# Nanobody substitutions against a Haladaptatus VOC family protein

The target is a VOC family protein from an unclassified Haladaptatus, possibly a single domain of it.

Target sequence: MIERLAFVTVYVEDQDDALDFYTNTLGFVPREDTEVAPGVRWVTVTPWAQTEVAIALEKPHDEFHGPETAARMRAQIGNATPWAYVVHDCRGTIEQLAEGNVTIRQQPAERLFGLEAVIEDLYGNPLVLVEPDEDEAE

Starting nanobody, numbered sequentially rather than by an antibody scheme: QVQLQESGGGLVQAGGSLRLSCAASGYSLSKLNMGWYRQAPGKEREFVAAISLLNIPGYADSVKGRFTISRDNAKNTVYLQMNSLKPEDTAVYYCAANDGRENREFYWGQGTQVTVSS

Folding the sequences together gives this model.
Amino acid sequence: MIERLAFVTVYVEDQDDALDFYTNTLGFVPREDTEVAPGVRWVTVTPWAQTEVAIALEKPHDEFHGPETAARMRAQIGNATPWAYVVHDCRGTIEQLAEGNVTIRQQPAERLFGLEAVIEDLYGNPLVLVEPDEDEAE
Amino acid sequence: QVQLQESGGGLVQAGGSLRLSCAASGYSLSKLNMGWYRQAPGKEREFVAAISLLNIPGYADSVKGRFTISRDNAKNTVYLQMNSLKPEDTAVYYCAANDGRENREFYWGQGTQVTVSS
């Protein structure tokens, strides 16, 4: 039986640049940064409020992953599946992120569950930001 | 090395307010993501609120609408305004910081006690 989701992956070109963006620009918390093979790092971040599921910032390595697999991983950079993230204040968050030169793919818009916006990370990967209606925040 | 000093804790009756402060030294607050955690006796430390480098706040569901986090970079200080306090808010409150890429460490204050009586 599958018990729970442990982590999701975002493929990146440079793990230090990605860490900087996800932590300093988006406000994620750095969690793991361990060398699992020479020159190969396992790097994760989480939201401040959530520790159950990590975001792994993975860099493709030809020698570690194999050239064919690494090429498929690189092809996903900038084209990742969007995940949805809860924010306290969608309009205020988008305003601040835009001032920080983050690309806003979709301005805040009304949805059945609340407000939704879409931003891009440093590679153009989409992140969906959701402000739930107060009665759905639980 | 970042050092964090909390203040403003104390005893308050339910429905009351307190303002916690966290003064940072040894590093500029403008380069830190800042937050608050709390730990009640016999329980694990839990997230309360955080504010990013871009001044974007986030809150735990249990405090949303009652607590407000803010920062004053000129004073190198982060605040937690706590309104409509409840007995379940009783805990030691810890200031926390991380600089993301450069140090990758959480920096913790020593904590300040908040006690909310019925």

None of these binders was made or assayed, so every structure and outcome is a prediction.

## Trial 1: L54->V and Y59->T

Both substitutions fell in the binder's CDR2, where L54 rested against target T25 and Y59 against target H88. The variant was expected to be a much weaker binder than the starting design, which remained the working design.

No reliable binding arrangement emerged. Valine and threonine are shorter than the residues they replaced and may have fallen short of the target, although the two effects could not be separated.

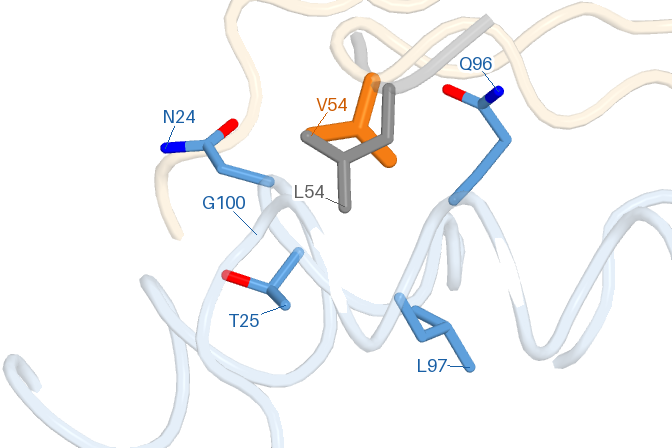
L54->V overlaid on the earlier pose near target T25, Q96 and L97, with the old side chain gray, the new one orange and target residues blue. Throughout, dashed lines are the polar contacts of just the one model drawn; some don't hold up in repeat predictions, and the text doesn't count them.

## Trial 2: Y59->F and F106->R

This trial removed the hydroxyl from binder Y59, beside target H88, and put arginine in place of CDR3 residue F106, which lay against target V29 and W48. It underperformed badly in silico and was dropped.

The model could not place this binder with confidence. A charged group would plausibly be ill suited to a nonpolar patch of valine and tryptophan, but the missing hydroxyl may also have mattered.

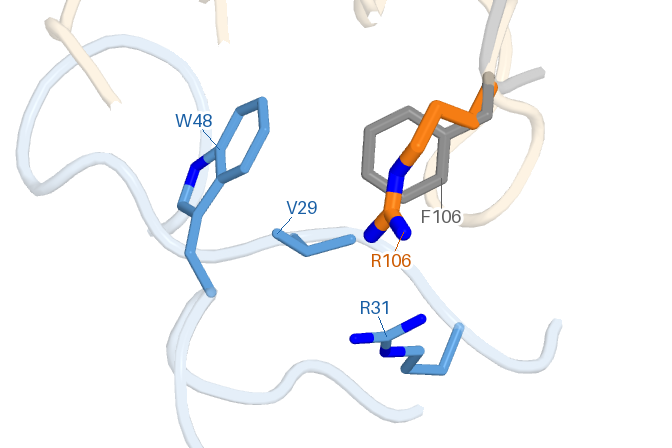
F106->R overlaid on the earlier pose, with target V29, R31 and W48.

## Trial 3: Y59->I and G100->Y

Binder Y59, the partner of target H88, became isoleucine, while G100 in CDR3, which only grazed target T23, N24 and P30, became tyrosine. Binding was predicted to be far worse, and the working design was unchanged.

Again there was no dependable complex. Tyrosine may have crowded the target or restricted a loop that relied on glycine's flexibility. All three replacements of Y59 had fared poorly, but each came with a second substitution, so the case for tyrosine there was only suggestive.

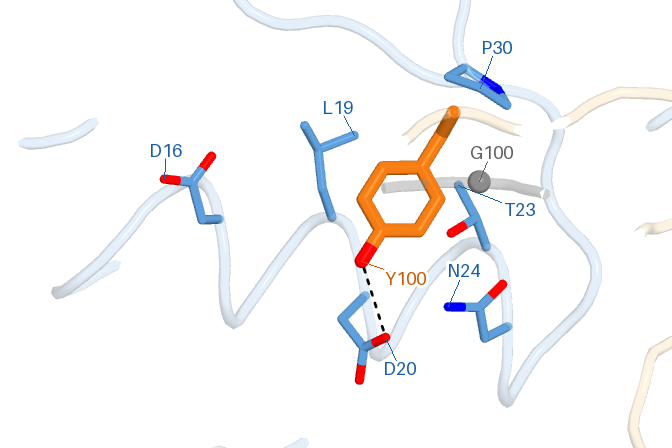
G100->Y with nearby target residues including T23, N24 and P30.

## Trial 4: A50->I

A50, in the binder's CDR2, held its methyl group against target W48. With isoleucine there, the nanobody was expected to be a far weaker binder, and alanine was retained.

The variant had no trustworthy docked position. Both side chains are nonpolar, so size and shape were the likely problem: the larger, branched isoleucine probably took up room that the tryptophan needed.

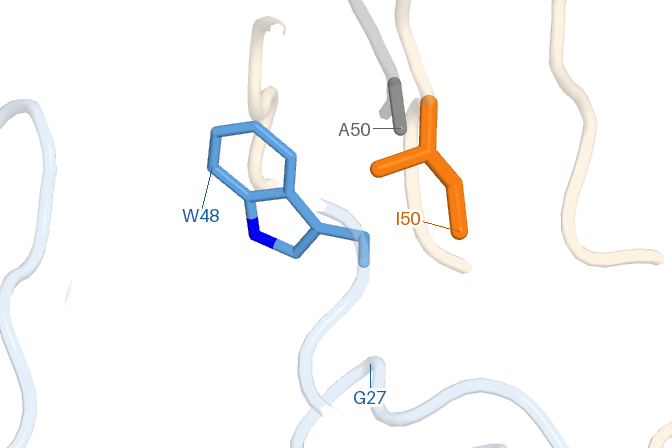
A50->I beside target G27 and W48.

## Trial 5: L53->I

Binder L53, also in CDR2, leaned on N24 in a target helix. Its isomer isoleucine outperformed it in silico, and this variant became the working design.

I53 kept the contact with target N24, and elsewhere binder A96 came to rest on target W48. Branching closer to the backbone may have seated the loop more favorably, though the nearly unchanged local contacts offered little explanation.

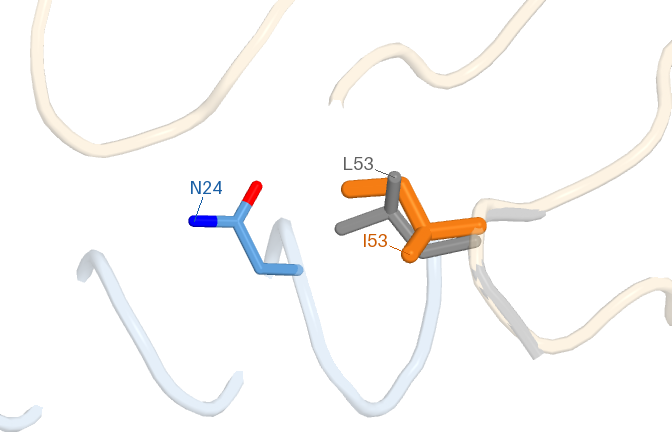
L53->I next to target N24.

## Trial 6: M34->Y and G35->V

These neighboring CDR1 residues each made only glancing contact with target W48. Enlarging both gave a variant predicted to bind much worse, and it was set aside.

No convincing complex was found. Valine may have intruded on the space for the target's tryptophan. Position 34 usually points into a nanobody's core, so tyrosine could also have disturbed the fold.

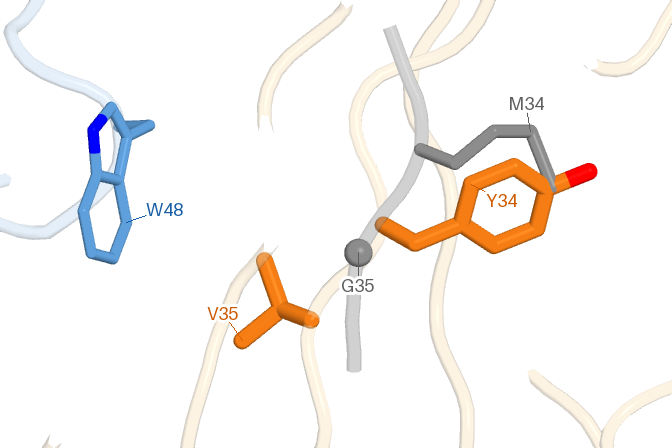
G35->V and M34->Y near target W48.

## Trial 7: D99->N and F106->L

In the binder's CDR3, D99 brushed target N24 and P30, and F106 covered target V29 and W48. The double substitution was expected to make a stronger binder, so both changes entered the working design.

L106 met the same two target residues, indicating that this patch did not require an aromatic ring. N99 just reached target N24, and binder R104 lost its contact with target L19. Leucine may have fitted better, or removing a negative charge may have suited this acidic target; neither was tried alone.

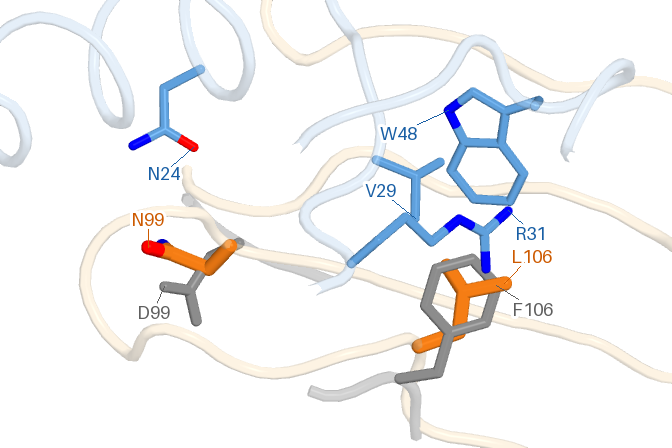
F106->L and D99->N with target N24, V29, R31 and W48.

## Trial 8: S28->A and E102->V

Neither S28 in the binder's CDR1 nor E102 in its CDR3 had a lasting contact with the target. The variant performed about as well as the working design in silico and was not adopted.

A28 and V102 likewise stayed off the target, which probably explained why the changes mattered so little.

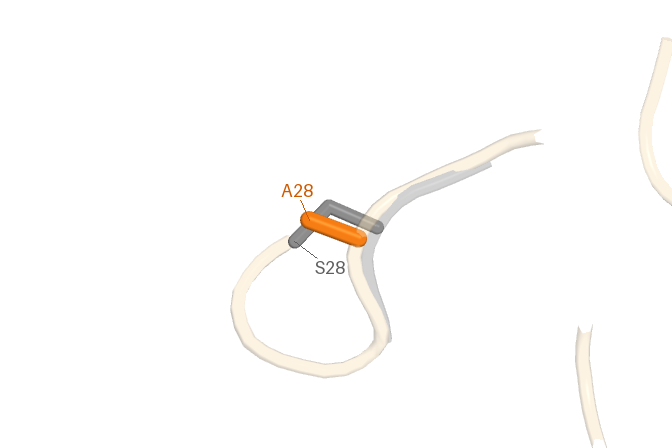
S28->A, with no target residue close enough to be drawn.

## Trial 9: S52->T and E102->V

Binder E102, still without a steady partner, again became valine, this time alongside a substitution at CDR2 residue S52, which skimmed target G27. This combination was predicted to bind far worse and was discarded.

T52 pressed against target G27, and V102 reached target L19, P30, E32 and D33. However, binder G100 lost its backbone hydrogen bonds to target T23 and N24, and binder A96 left target W48. CDR3 may have gained its new contacts at the expense of better ones, but the loss could not be assigned to either substitution.

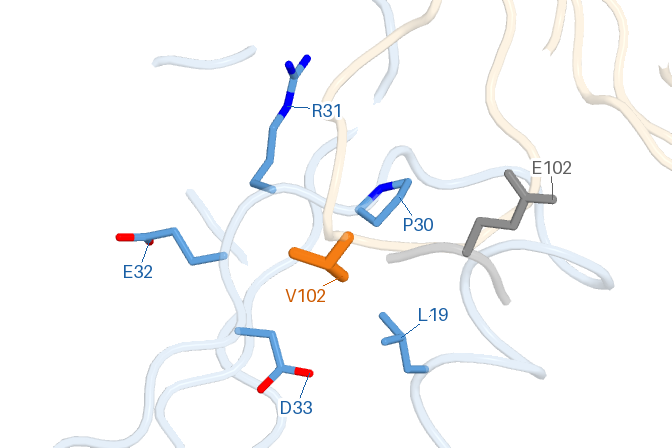
E102->V, with the old binder overlaid on the new pose, near target L19, P30, E32 and D33.

## Trial 10: E102->V and R104->P

Here the unengaged binder E102 was changed together with R104. That arginine had formed salt bridges to target D16 and D33 in the starting design, but by now only grazed target P30. The pair outperformed the working design in silico and was carried forward.

V102 lay along the target strand from P30 to D33, and binder E105 gained a salt bridge to target R31. P104 had no stable contact of its own. Binder K64 left target H88, binder A96 left target W48, and binder G100 lost its backbone hydrogen bond to target T23.

Valine avoids placing a negative charge beside target E32 and D33, yet it had brought no gain in trials 8 and 9. Proline may have shaped the loop so that V102 and E105 could engage together, although it was never tried by itself.

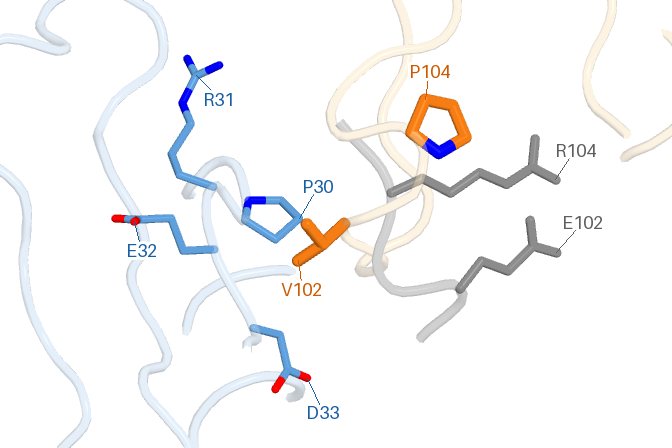
E102->V and R104->P, with the old binder overlaid on the new pose, along target P30, R31, E32 and D33.

## Trial 11: S52->T

This trial isolated the substitution at binder S52, which still lightly touched target G27. Predicted binding was essentially unchanged, and serine stayed.

Threonine made fuller contact with target G27, to no evident benefit. Its tolerance here suggested that the result of trial 9 depended on the accompanying CDR3 sequence.

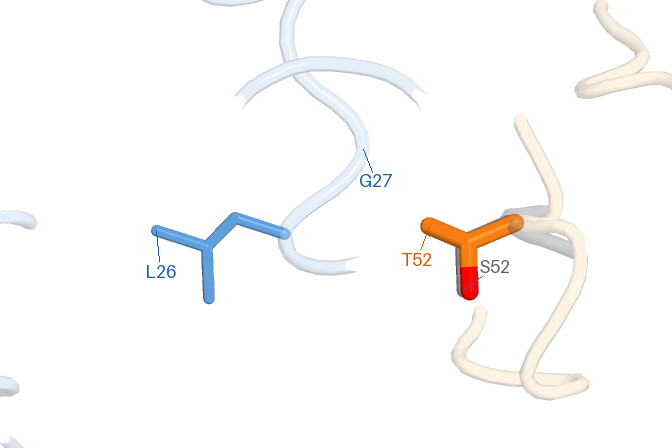
S52->T beside target L26 and G27.

## Trial 12: G35->Y and A97->V

Binder G35 in CDR1 and A97 in CDR3 both sat at the fringe of target W48. The bulkier variant was expected to be a much weaker binder and was not kept.

The nanobody shifted on the target. Y35 met target V29, while V97 had no steady partner. Binder N33 and N99 gained hydrogen bonds to target N24, and binder L54 reached target G100. In exchange, binder N33 lost its contact with target W48 and its hydrogen bond to the T23 backbone, and binder Y37 lost its hydrogen bond to the W48 backbone. Added bulk probably displaced the binder from its seat around the tryptophan.

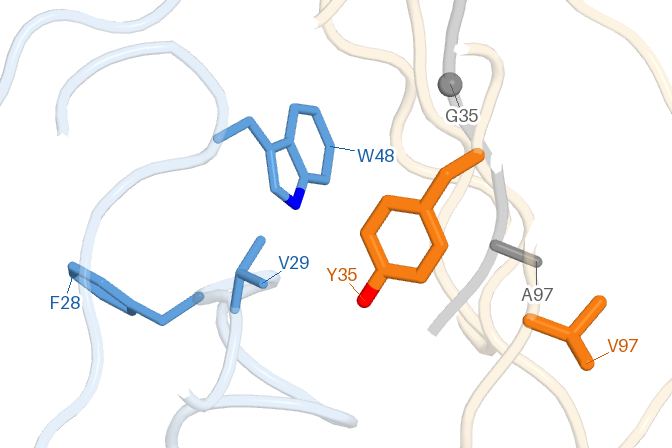
G35->Y and A97->V with target F28, V29 and W48.

## Trial 13: N55->G and E105->D

N55 in the binder's CDR2 made marginal contact with target Q96, whereas E105 in CDR3 both lay against target R31 and formed a salt bridge with it. The variant was predicted to bind about equally well, leaving the working design in place.

G55 had no lasting contact. The shorter D105 gave up the packing but kept the salt bridge, suggesting that charge mattered more than length there.

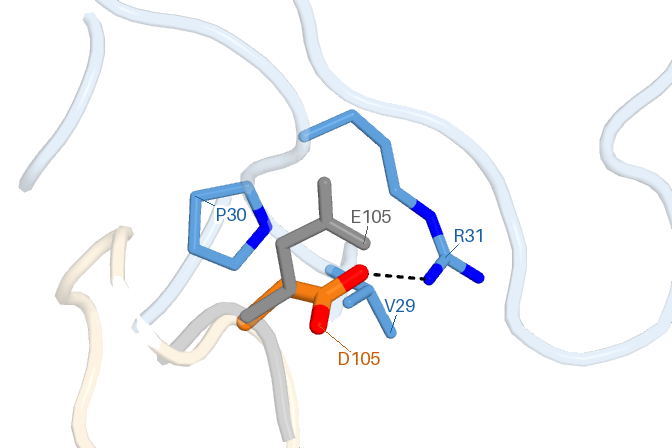
E105->D near target V29, P30 and R31.

## Trial 14: N98->H

N98 in the binder's CDR3 sat against target P30. Histidine underperformed in silico, so asparagine was retained.

H98 touched target T23, V29, P30 and W48 and formed a hydrogen bond to the target's F28 backbone. Meanwhile binder N33 lost target W48 and traded its hydrogen bond to the T23 backbone for one to N24. The ring apparently gained its contacts by displacing a well-placed neighbor.

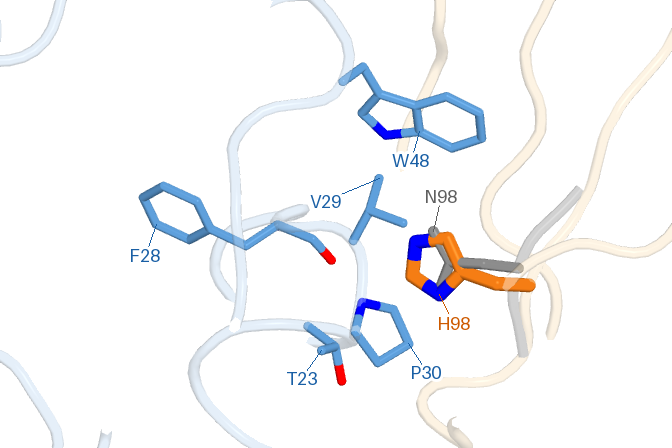
N98->H among target T23, F28, V29, P30 and W48.

## Trial 15: I53->G

This substitution removed the binder side chain that rested on target N24. The result was expected to be a weaker binder, and I53 remained.

G53 made no consistent contact, and binder N33 lost its hold on target W48. Isoleucine probably both covered the target helix and steadied the surrounding binder loops.

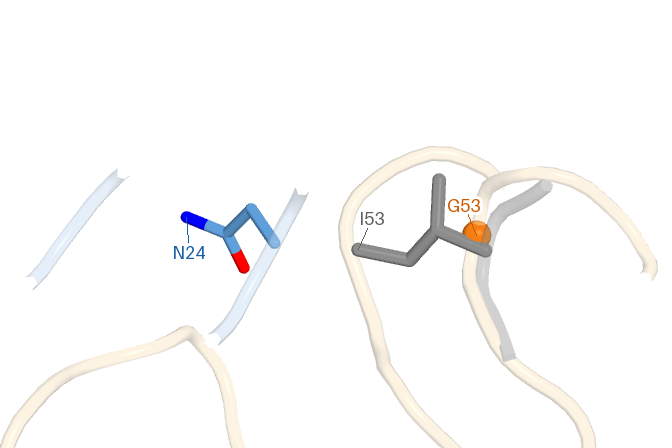
I53->G next to target N24.

## Trial 16: S52->T and E105->D

Two earlier substitutions were combined, at binder S52, just touching target G27, and binder E105, paired with target R31. The variant was on a par with the working design in silico and did not replace it.

T52 settled against target G27, D105 preserved the salt bridge, and binder L54 gained a contact with target G100. Both conservative changes appeared to be tolerated without adding anything.

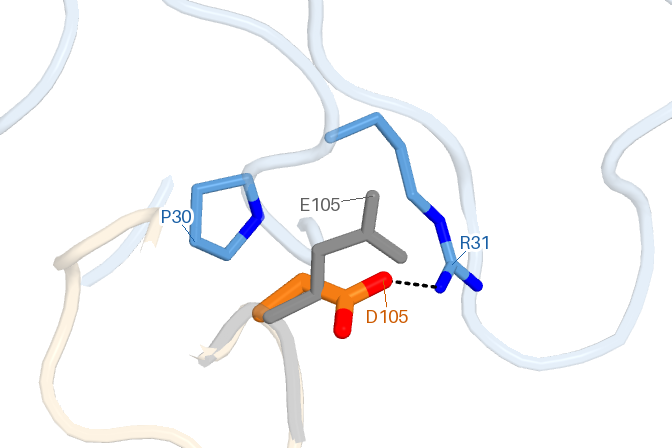
E105->D beside target P30 and R31.

## The resulting design

The best design was that of trial 10, carrying L53->I, D99->N, E102->V, R104->P and F106->L. It was predicted to bind far better than the starting nanobody, with a confidently modelled interface.

Final sequence: QVQLQESGGGLVQAGGSLRLSCAASGYSLSKLNMGWYRQAPGKEREFVAAISILNIPGYADSVKGRFTISRDNAKNTVYLQMNSLKPEDTAVYYCAANNGRVNPELYWGQGTQVTVSS

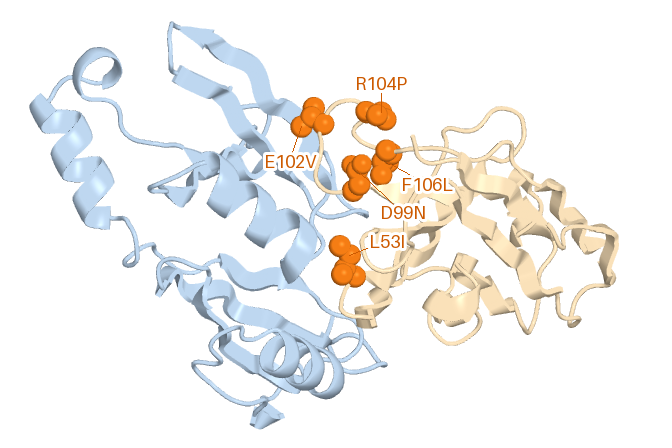
The whole final complex, with the target pale blue, the binder pale orange and the side chains that differ from the start as orange spheres.

## What the target wants from a binder

The predictions favor a close fit around target W48, supplied by binder N33, Y37, F47, A50 and L106. N33 and Y37 also form hydrogen bonds to the target backbone, at T23 and W48 respectively. Position 50 is best kept small, and probably position 35 too, while a nonpolar residue such as leucine suits position 106.

On the target's helices, the favored binder side chains are aliphatic: I53 on N24, L54 on T25 and L97, and I56 on T93, Q96 and L97. Binder Y59, against target H88, is prudent to retain. Along the target's strand, the models favor a compact N98 at P30, V102 accompanied by P104, and an acidic residue at binder position 105 opposite target R31.

The changes to avoid are added bulk around target W48, loss of the side chain at binder position 53, and probably a positive charge at binder position 106. Extra contacts were a poor guide to predicted binding, especially when they displaced binder N33.